Engineer: Which surface of the target does the binder cover?

Analyst: A patch of helices and adjoining loops on an OmpR/PhoB-type domain-containing protein from Gemmiger. All structures and binding effects here are computed, not measured.

Engineer: The target sequence is: MFDDTAATMPQTETPRDYTVGDLQLSVARHECRLHGRPVALTPTEFAILRILLEQDGAVISAEELCRRIWNDERCCGAANTISVHMRHLRRKLQDTVASPRYIRTIWGVGYKIESQ

The starting binder, a 93-residue minibinder, is: QNLSERILELLDRIRKLQIKIMKRIIKIAKKNGVSEKTIKKIKKIFNMIEWLWEDIVYLILKKFFGLPDDDEDNEAALDRLRLLMSRAQRRRQ

Here is the predicted structure of the unmutated complex.
Amino acid sequence: MFDDTAATMPQTETPRDYTVGDLQLSVARHECRLHGRPVALTPTEFAILRILLEQDGAVISAEELCRRIWNDERCCGAANTISVHMRHLRRKLQDTVASPRYIRTIWGVGYKIESQ
Amino acid sequence: QNLSERILELLDRIRKLQIKIMKRIIKIAKKNGVSEKTIKKIKKIFNMIEWLWEDIVYLILKKFFGLPDDDEDNEAALDRLRLLMSRAQRRRQ
């Protein structure tokens, strides 16, 4: 039996791992792997990927991504900044417009992760 | 307002106009009885167009803001761009 003090930690601190095809993200370890190999993501790229995975396939806008990443209610017009980070992230995930595997653009709405 | 801020504002307005046009195309197609299968194909094309527009925006922003190449990670340069956009938005209000 563990000490009652140690048992007061909420289960919400349990590490979350995500797997989509060959892509793996560990939030607790701040690690991303593709085909079993580590991929070096910047803090913003990691945050974008984590948020997309948390949406469980729902679409999220660039403005909402910006708001969640920088906690800034004035992210109007930030879509261009998010798109540059998204471009870098997609290249690191080997995602291309001709062969999209992980991150899809949903015109006029935002981005989502493909489950599979 | 300087040239850089003007370019950022125009890119944003162009994207918004593109989306308006895409929405009108879908509305007209539905009104004219275009099949749901064909409408899904049109939407997939719009998704590709928006992705490709982001590539074009990157090239323009790289030219005017000295953004990192695809193989470089430069969060500071991108954060300055974000803050510039936020500042330009406040000035218009």
């Amino acid at each position: 039996m563990f000490d009652d003090t140690a048992a007061t930690m909420p289960q919400t601190e349990t590490p979350r791992d995500y797997t989509v095809g060959d892509l793996q993200l560990s939030v607790a370890r701040h690690e991303c792997r593709l085909h079993g190999r580590p991929v070096a993501l910047t803090p913003t790229e990691f945050a974008i990927l984590r948020i997309l995975l948390e949406q469980d396939g729902a679409v999220i806008s660039a403005e909402e991504l910006c708001r969640r990443i920088w906690n800034d209610e004035r992210c109007c017009g930030a879509a261009n900044t998010i798109s540059v980070h998204m471009r870098h992230l997609r290249r690191k995930l080997q995602d291309t417009v001709a062969s999209p595997r992980y991150i899809r653009t949903i015109w006029g709405v935002g981005y989502k992760i493909e489950s599979q | 307002q300087n040239l850089s801020e003007r370019i950022l504002e125009l890119l944003d307005r162009i994207r918004k106009l593109q989306i308006k046009i895409m929405k009108r195309i879908i509305k007209i197609a539905k009104k004219n009885g275009v099949s749901e299968k064909t409408i899904k194909k049109i939407k997939k094309i719009f998704n590709m167009i928006e992705w490709l527009w982001e590539d074009i925006v990157y090239l323009i922003l790289k030219k005017f803001f000295g953004l990192p190449d695809d193989d470089e990670d430069n969060e500071a340069a991108l954060d300055r761009l974000r803050l510039l956009m936020s500042r330009a938005q406040r000035r218009r209000q």

How do they meet?

Analyst: The binder's first and second helices surround the target's Trp107. The second also runs past the target's Val97, Arg90 and Arg87, while a connecting loop and the third helix cover its Val84, His85 and Thr81.

Engineer: Take a binder variant with leucine in place of Phe46, methionine in place of Glu54 and tryptophan in place of Asp70.

Analyst: It ranks far worse, with no reliable binding arrangement. Glu54 formed a salt bridge with the target's Arg90, and Asp70 with its Arg87 and Arg91. Neutral replacements cannot pair with those charges, a plausible cost.

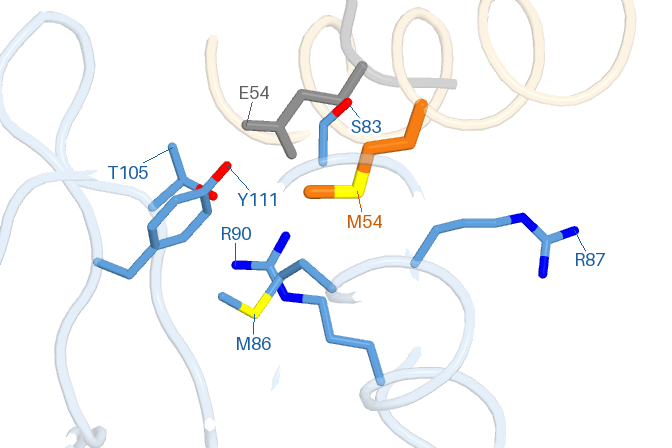
Methionine in place of Glu54 near the target's Arg90 and Tyr111, with the old side chain gray, the new orange and target residues blue. Here and below, any dashes link polar atoms that lie close in one sampled model; the description keeps to bonds found in a majority of the models.

Engineer: What about isoleucine in place of Met22, valine in place of Leu52 and glutamine in place of Leu81?

Analyst: The calculation strongly disfavors it and cannot place the binder with confidence. Met22 lay against the target's Trp107, and Leu52 against its Val97. Isoleucine and valine branch near the backbone and may suit these helices less well.

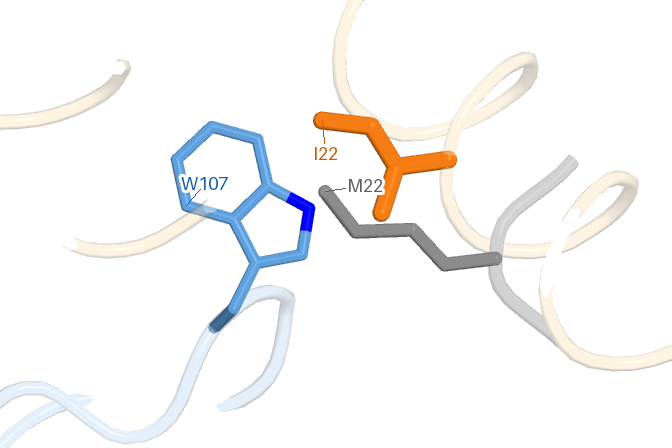
Isoleucine in place of Met22 beside the target's Trp107.

Engineer: And glutamine in place of Glu54, methionine in place of Leu67 and tyrosine in place of Arg90?

Analyst: That is expected to reduce affinity. In the second helix, Gln54 trades the salt bridge to the target's Arg90 for a hydrogen bond and loses its Tyr111. In the loop, Met67 lets go of the target's Val84. These losses may outweigh Tyr90's new contact with the target's Arg74.

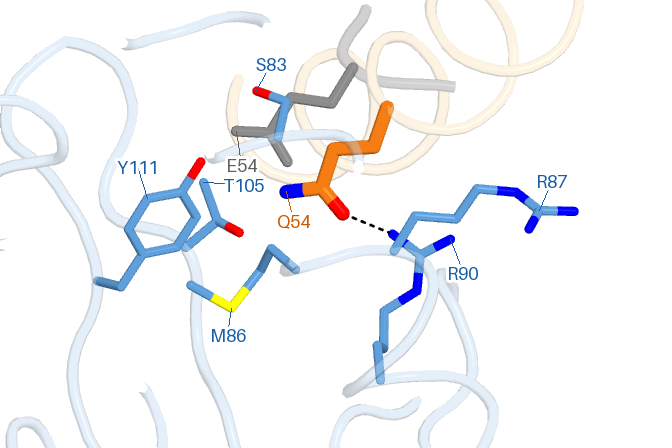
Glutamine in place of Glu54 near the target's Ser83, Arg90 and Tyr111.

Engineer: Consider methionine in place of Lys23, tryptophan in place of Asp55 and tyrosine in place of Leu81.

Analyst: The combination is predicted to be very damaging, and no dependable complex emerges. Asp55, in the second helix, paired with the target's Arg87. Tryptophan removes that charge and adds bulk, though the other substitutions could also contribute.

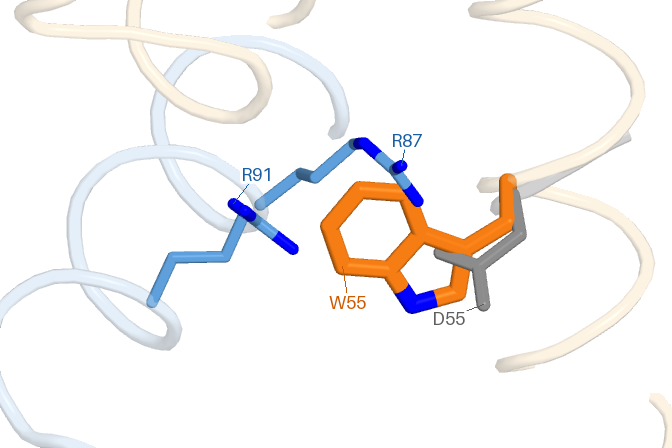
Tryptophan in place of Asp55, overlaid on the earlier pose, near the target's Arg87 and Arg91.

Engineer: How about phenylalanine in place of Tyr58, proline in place of Asp71 and glutamate in place of Met85?

Analyst: This is expected to enhance affinity and becomes the current lead, carrying all three forward. Met85, in the third helix, only grazed the target. Glu85 hydrogen-bonds to the backbone of the target's Ala79, Asn80 and Thr81, and to the latter two side chains. A carboxylate suits such a helix beginning, where backbone NH groups lack partners. Phe58 keeps the target's Val84 and Arg87 and adds its His88, which Pro71 also meets, so the credit may be shared.

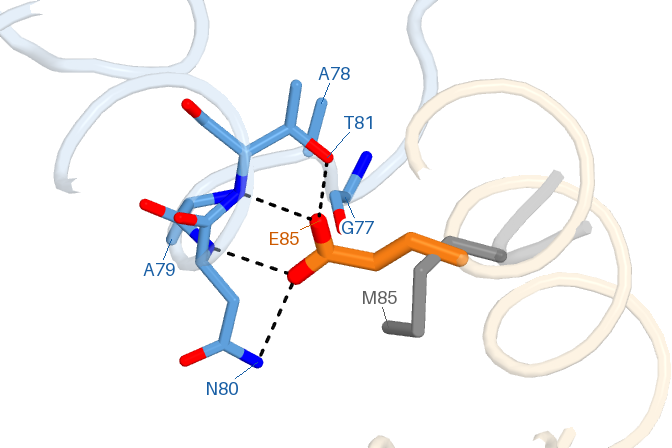
Glutamate in place of Met85 beside the target's Ala79, Asn80 and Thr81.

Engineer: From there, serine in place of Asn47, methionine in place of Glu50 and glutamate in place of Ser86?

Analyst: It ranks worse. In the second helix, Ser47 loses backbone hydrogen bonds to the target's Thr105 and Trp107, and Met50 loses one to its Gly108. In the third, Glu86 approaches the target's Asp72, where like charges may repel.

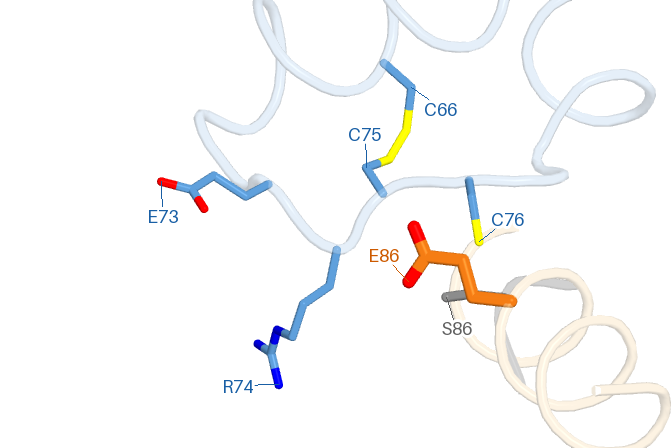
Glutamate in place of Ser86 near the target's Arg74 and Cys75.

Engineer: Take tryptophan in place of Met22, leucine in place of Glu54 and tryptophan in place of Ser86.

Analyst: A large reduction in affinity is expected. Leu54 cannot keep the polar bonds to the target's Arg90 and Tyr111. Trp22 still touches the target's Trp107, but the binder's Lys23, Ile26 and Lys43 leave it, perhaps displaced by the bulk. Trp86 gains the target's Glu73 and Arg74, apparently too little compensation.

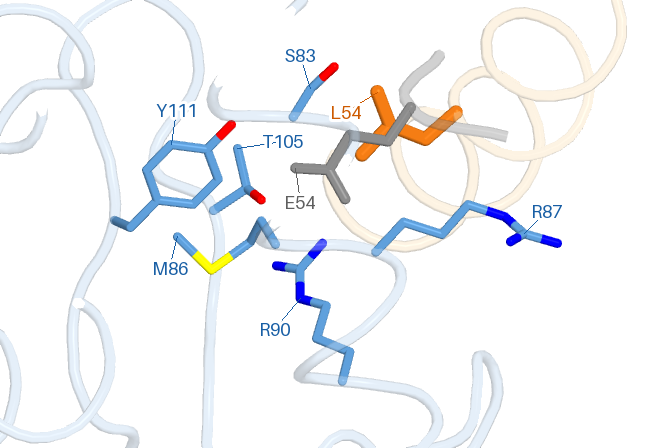
Leucine in place of Glu54 near the target's Arg90 and Tyr111.

Engineer: What of lysine in place of Leu11, isoleucine in place of Val57 and tryptophan in place of Arg82?

Analyst: That variant is heavily disfavored by the calculation, and its placement is uncertain. Leu11 and Val57 rested on the target's Asn80, while Arg82, in the third helix, lay along its Trp70 and Thr81. A rigid ring may fit there less readily than flexible arginine.

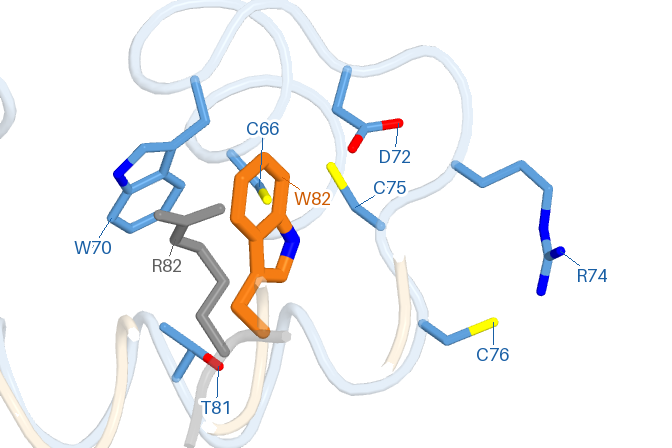
Tryptophan in place of Arg82 near the target's Trp70 and Thr81.

Engineer: And valine in place of Phe46, methionine in place of Leu61 and leucine in place of Arg90?

Analyst: Together they are predicted to be harmful. Met61 gains packing on the target's Val84, and Leu90 on its Arg74 and Cys76. Val46 still reaches the target's Trp107, but the binder's Ile26 and Lys43 no longer do, so the smaller side chain may support that cluster poorly.

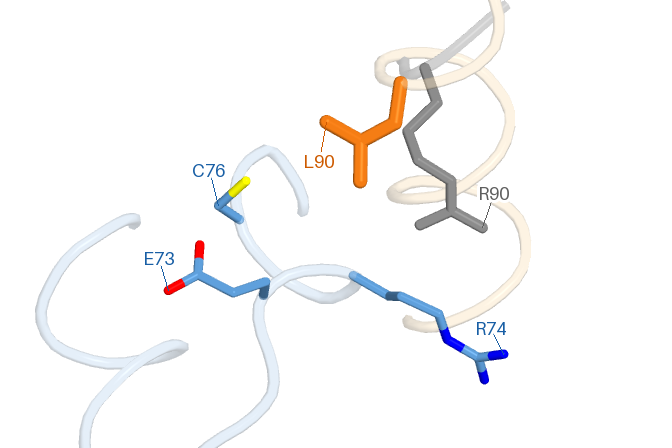
Leucine in place of Arg90 beside the target's Arg74 and Cys76.

Engineer: Consider leucine in place of Met22, valine in place of Glu75 and histidine in place of Leu81.

Analyst: It ranks much worse, without a trustworthy model of the complex. Glu75, in the third helix, hydrogen-bonded to the target's Thr42, which a valine side chain cannot do. The responsible substitution remains unclear.

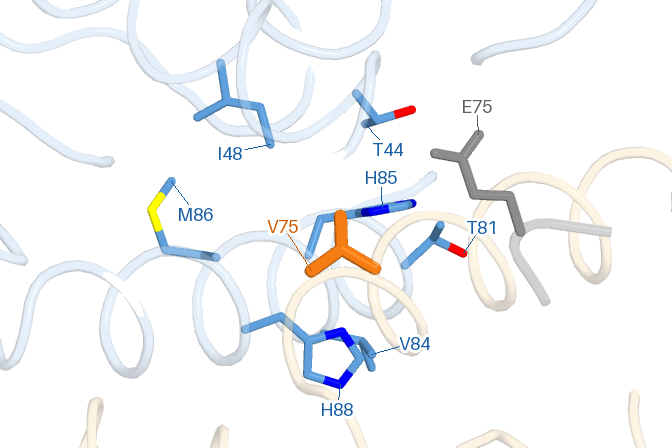
Valine in place of Glu75, overlaid on the earlier pose, near the target's Thr44 and His85.

Engineer: How about serine in place of Asn47, isoleucine in place of Leu81 and arginine in place of Ser86?

Analyst: These are predicted to be tolerated, with no clear gain, so the current lead stays. Here Ser47 keeps the backbone hydrogen bonds to the target's Thr105 and Trp107. Ile81 settles against the target's Thr81, and Arg86 pairs with its Asp72. The binder's Ile19 and Glu85 lose some contact, possibly offsetting those additions.

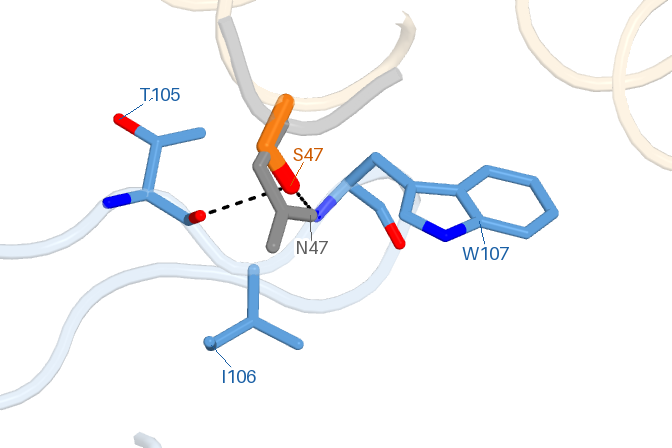
Serine in place of Asn47 beside the target's Thr105 and Trp107.

Engineer: Take leucine in place of Met22, threonine in place of Leu78 and lysine in place of Glu85.

Analyst: This is expected to reduce affinity sharply. Leu22 retains the target's Trp107, and Thr78 retains its Val84 and His85, even adding a hydrogen bond. Lys85 is the likeliest cause: it cannot accept hydrogen bonds as glutamate did, and touches only the target's Gly77.

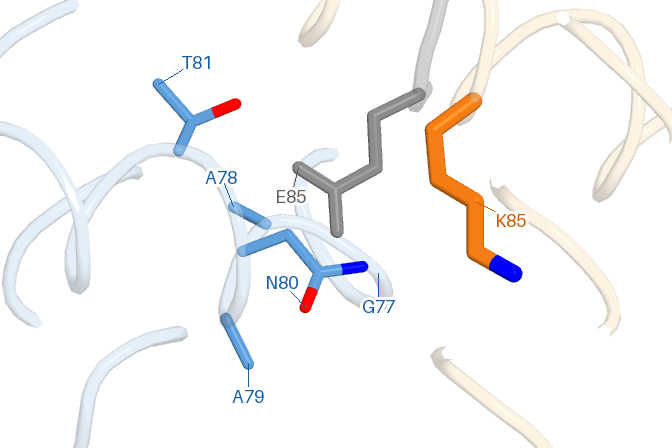
Lysine in place of Glu85 near the target's Gly77, Asn80 and Thr81.

Engineer: What about valine in place of Glu54, leucine in place of Phe58 and isoleucine in place of Arg82?

Analyst: They are predicted to be highly damaging. Val54 loses the bonds to the target's Arg90 and Tyr111, and Leu58 keeps its Val84 but not Arg87 or His88. Ile82 still contacts the target's Trp70 and Thr81, without the backbone hydrogen bond. Hydrophobic packing alone seems a poor exchange.

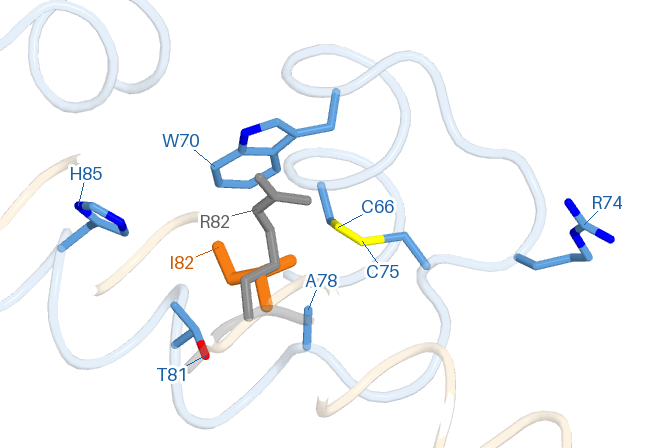
Isoleucine in place of Arg82 beside the target's Trp70 and Thr81.

Engineer: And leucine in place of Phe46, leucine in place of Arg82 and histidine in place of Glu85?

Analyst: The variant ranks far worse. Leu46 stays on the target's Trp107, while Leu82 exchanges its Thr81 for Cys66 and Ala78. His85, like lysine, touches only the target's Gly77, again suggesting that glutamate's hydrogen bonds matter.

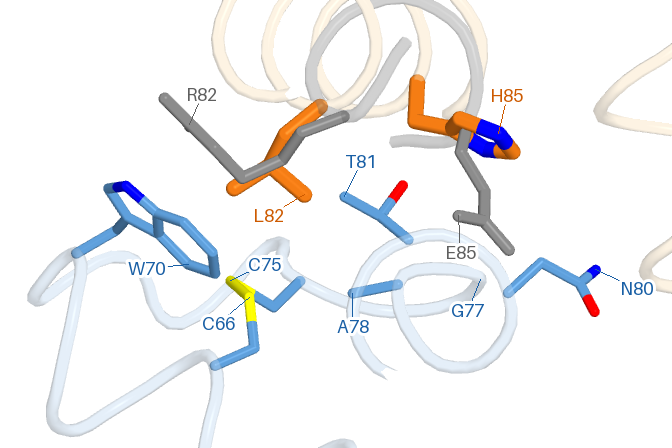
Leucine in place of Arg82 and histidine in place of Glu85 near the target's Trp70, Gly77 and Thr81.

Engineer: Consider serine in place of Asn47, arginine in place of Ser86 and alanine in place of Gln89.

Analyst: The set is predicted to be harmless but no improvement, and is not kept. Ser47 preserves the backbone hydrogen bonds, Arg86 again pairs with the target's Asp72, and Ala89 touches its Cys76 instead of Gly77. An added salt bridge evidently does not guarantee a better ranking.

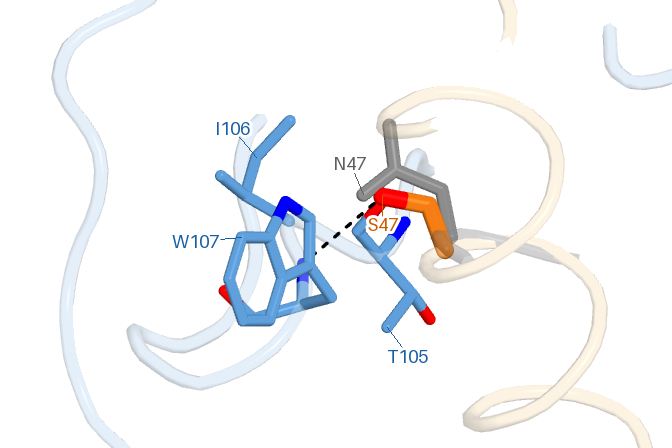
Serine in place of Asn47 near the target's Thr105, Ile106 and Trp107.

Engineer: What of phenylalanine in place of Leu52, leucine in place of Phe58 and glutamine in place of Glu75?

Analyst: The calculation strongly disfavors them. Phe52 leaves the target's Val97, and Gln75 shifts its hydrogen bond from the target's Thr42 to Thr44. Leu58 again misses the target's Arg87 and His88, suggesting that an aromatic ring spans this patch better.

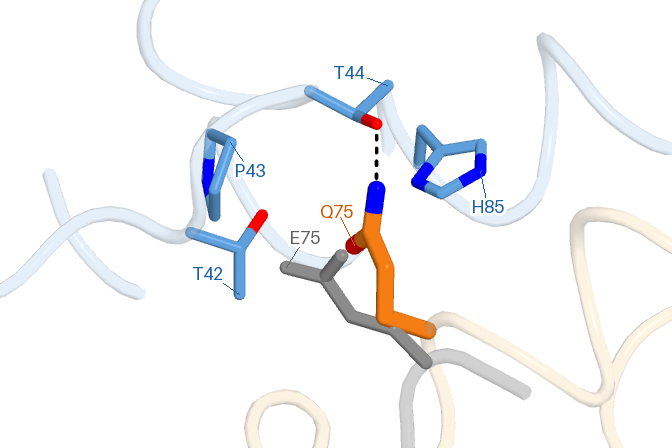
Glutamine in place of Glu75 near the target's Thr42 and Thr44.

Engineer: How about methionine in place of Glu50, glutamate in place of Trp51 and serine in place of Glu72?

Analyst: This is predicted to be advantageous, and all three enter the current lead. Trp51, in the second helix, spread across the target's Arg90 and the loop around its Val97. Glu51 instead hydrogen-bonds to the backbone of the target's Val97 and Ala98, and the binder's Lys44 gains the target's Ser99. That polar fit may outweigh the losses: Ser72 drops a salt bridge to the target's Lys92, and although Met50 stays on its Trp107, the binder's Met22, Lys23 and Ile26 withdraw.

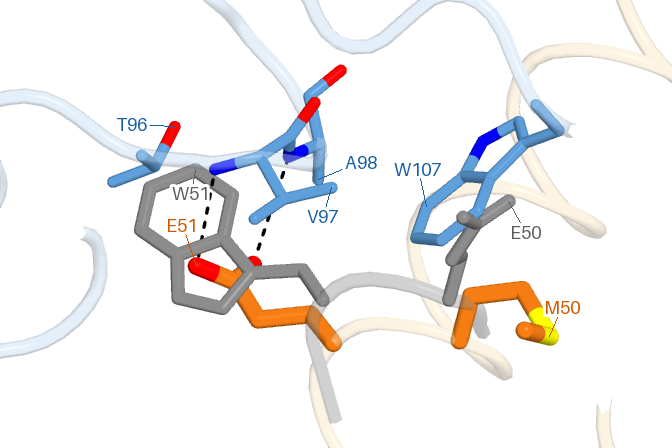
Glutamate in place of Trp51 and methionine in place of Glu50 near the target's Val97, Ala98 and Trp107, with the old binder overlaid on the new pose.

Engineer: From there, methionine in place of Leu8, serine in place of Lys23 and glutamate in place of Asp55?

Analyst: It ranks worse. Met8 keeps the target's Asn80, and Lys23 had little contact to lose. Asp55 bridged the target's Arg87 and Arg91, whereas Glu55 holds only Arg87, so length may matter as well as charge.

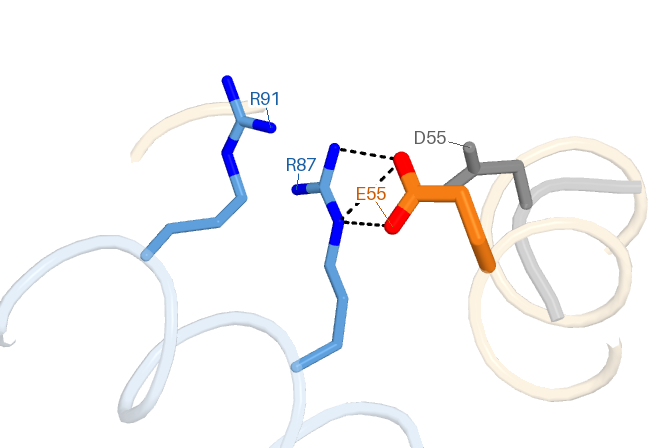
Glutamate in place of Asp55 near the target's Arg87 and Arg91.

Engineer: And aspartate in place of Glu51, valine in place of Leu61 and methionine in place of Leu81?

Analyst: That is expected to reduce affinity. Asp51 touches the target's Val97 but loses the backbone hydrogen bonds, probably because it is too short. Val61 meets the target's Val84, and Met81 moves from its Thr81 to Asn80.

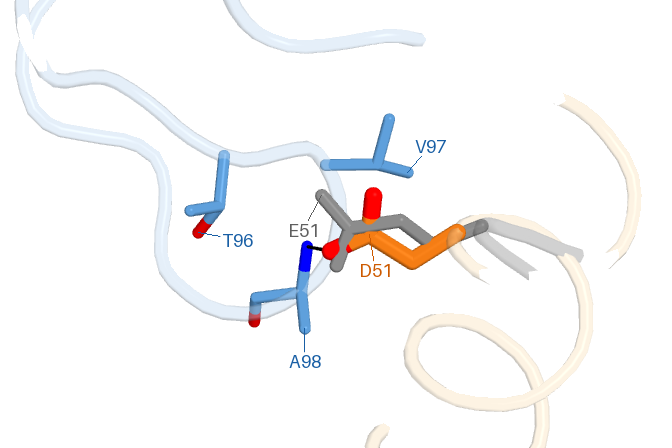
Aspartate in place of Glu51 beside the target's Val97 and Ala98.

Engineer: Which design is best overall?

Analyst: The one carrying Met50, Glu51, Phe58, Pro71, Ser72 and Glu85. It ranks far better than the start, with a confidently predicted interface.

Its sequence is: QNLSERILELLDRIRKLQIKIMKRIIKIAKKNGVSEKTIKKIKKIFNMIMELWEDIVFLILKKFFGLPDDPSDNEAALDRLRLLESRAQRRRQ

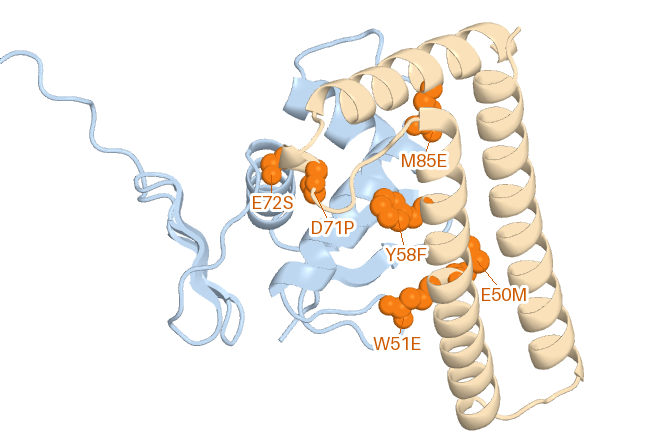
The whole final complex, with the target pale blue, the binder pale orange and side chains that differ from the start as orange spheres.

Engineer: What does this target want from a binder?

Analyst: The predictions favor well-placed carboxylates: Glu85 at the target's Ala79 to Thr81, Glu51 at the backbone of its Val97 and Ala98, and Asp55 between its Arg87 and Arg91. They also favor an aromatic ring at binder position 58, across the target's Val84, Arg87 and His88, and hydrophobic cover for its Trp107 from Ile19, Phe46 and Met50. Arg82 is worth keeping against the target's Trp70. So is Glu54, since every variant replacing it ranks worse, although in the best design it contacts the target's Trp107 rather than Arg90.

The calculations argue against lysine or histidine at binder position 85, changing the length of the acids at 51 and 55, smaller side chains at 46 and 58, and negative charge near the target's Asp72. Because substitutions come in groups, each preference remains an inference.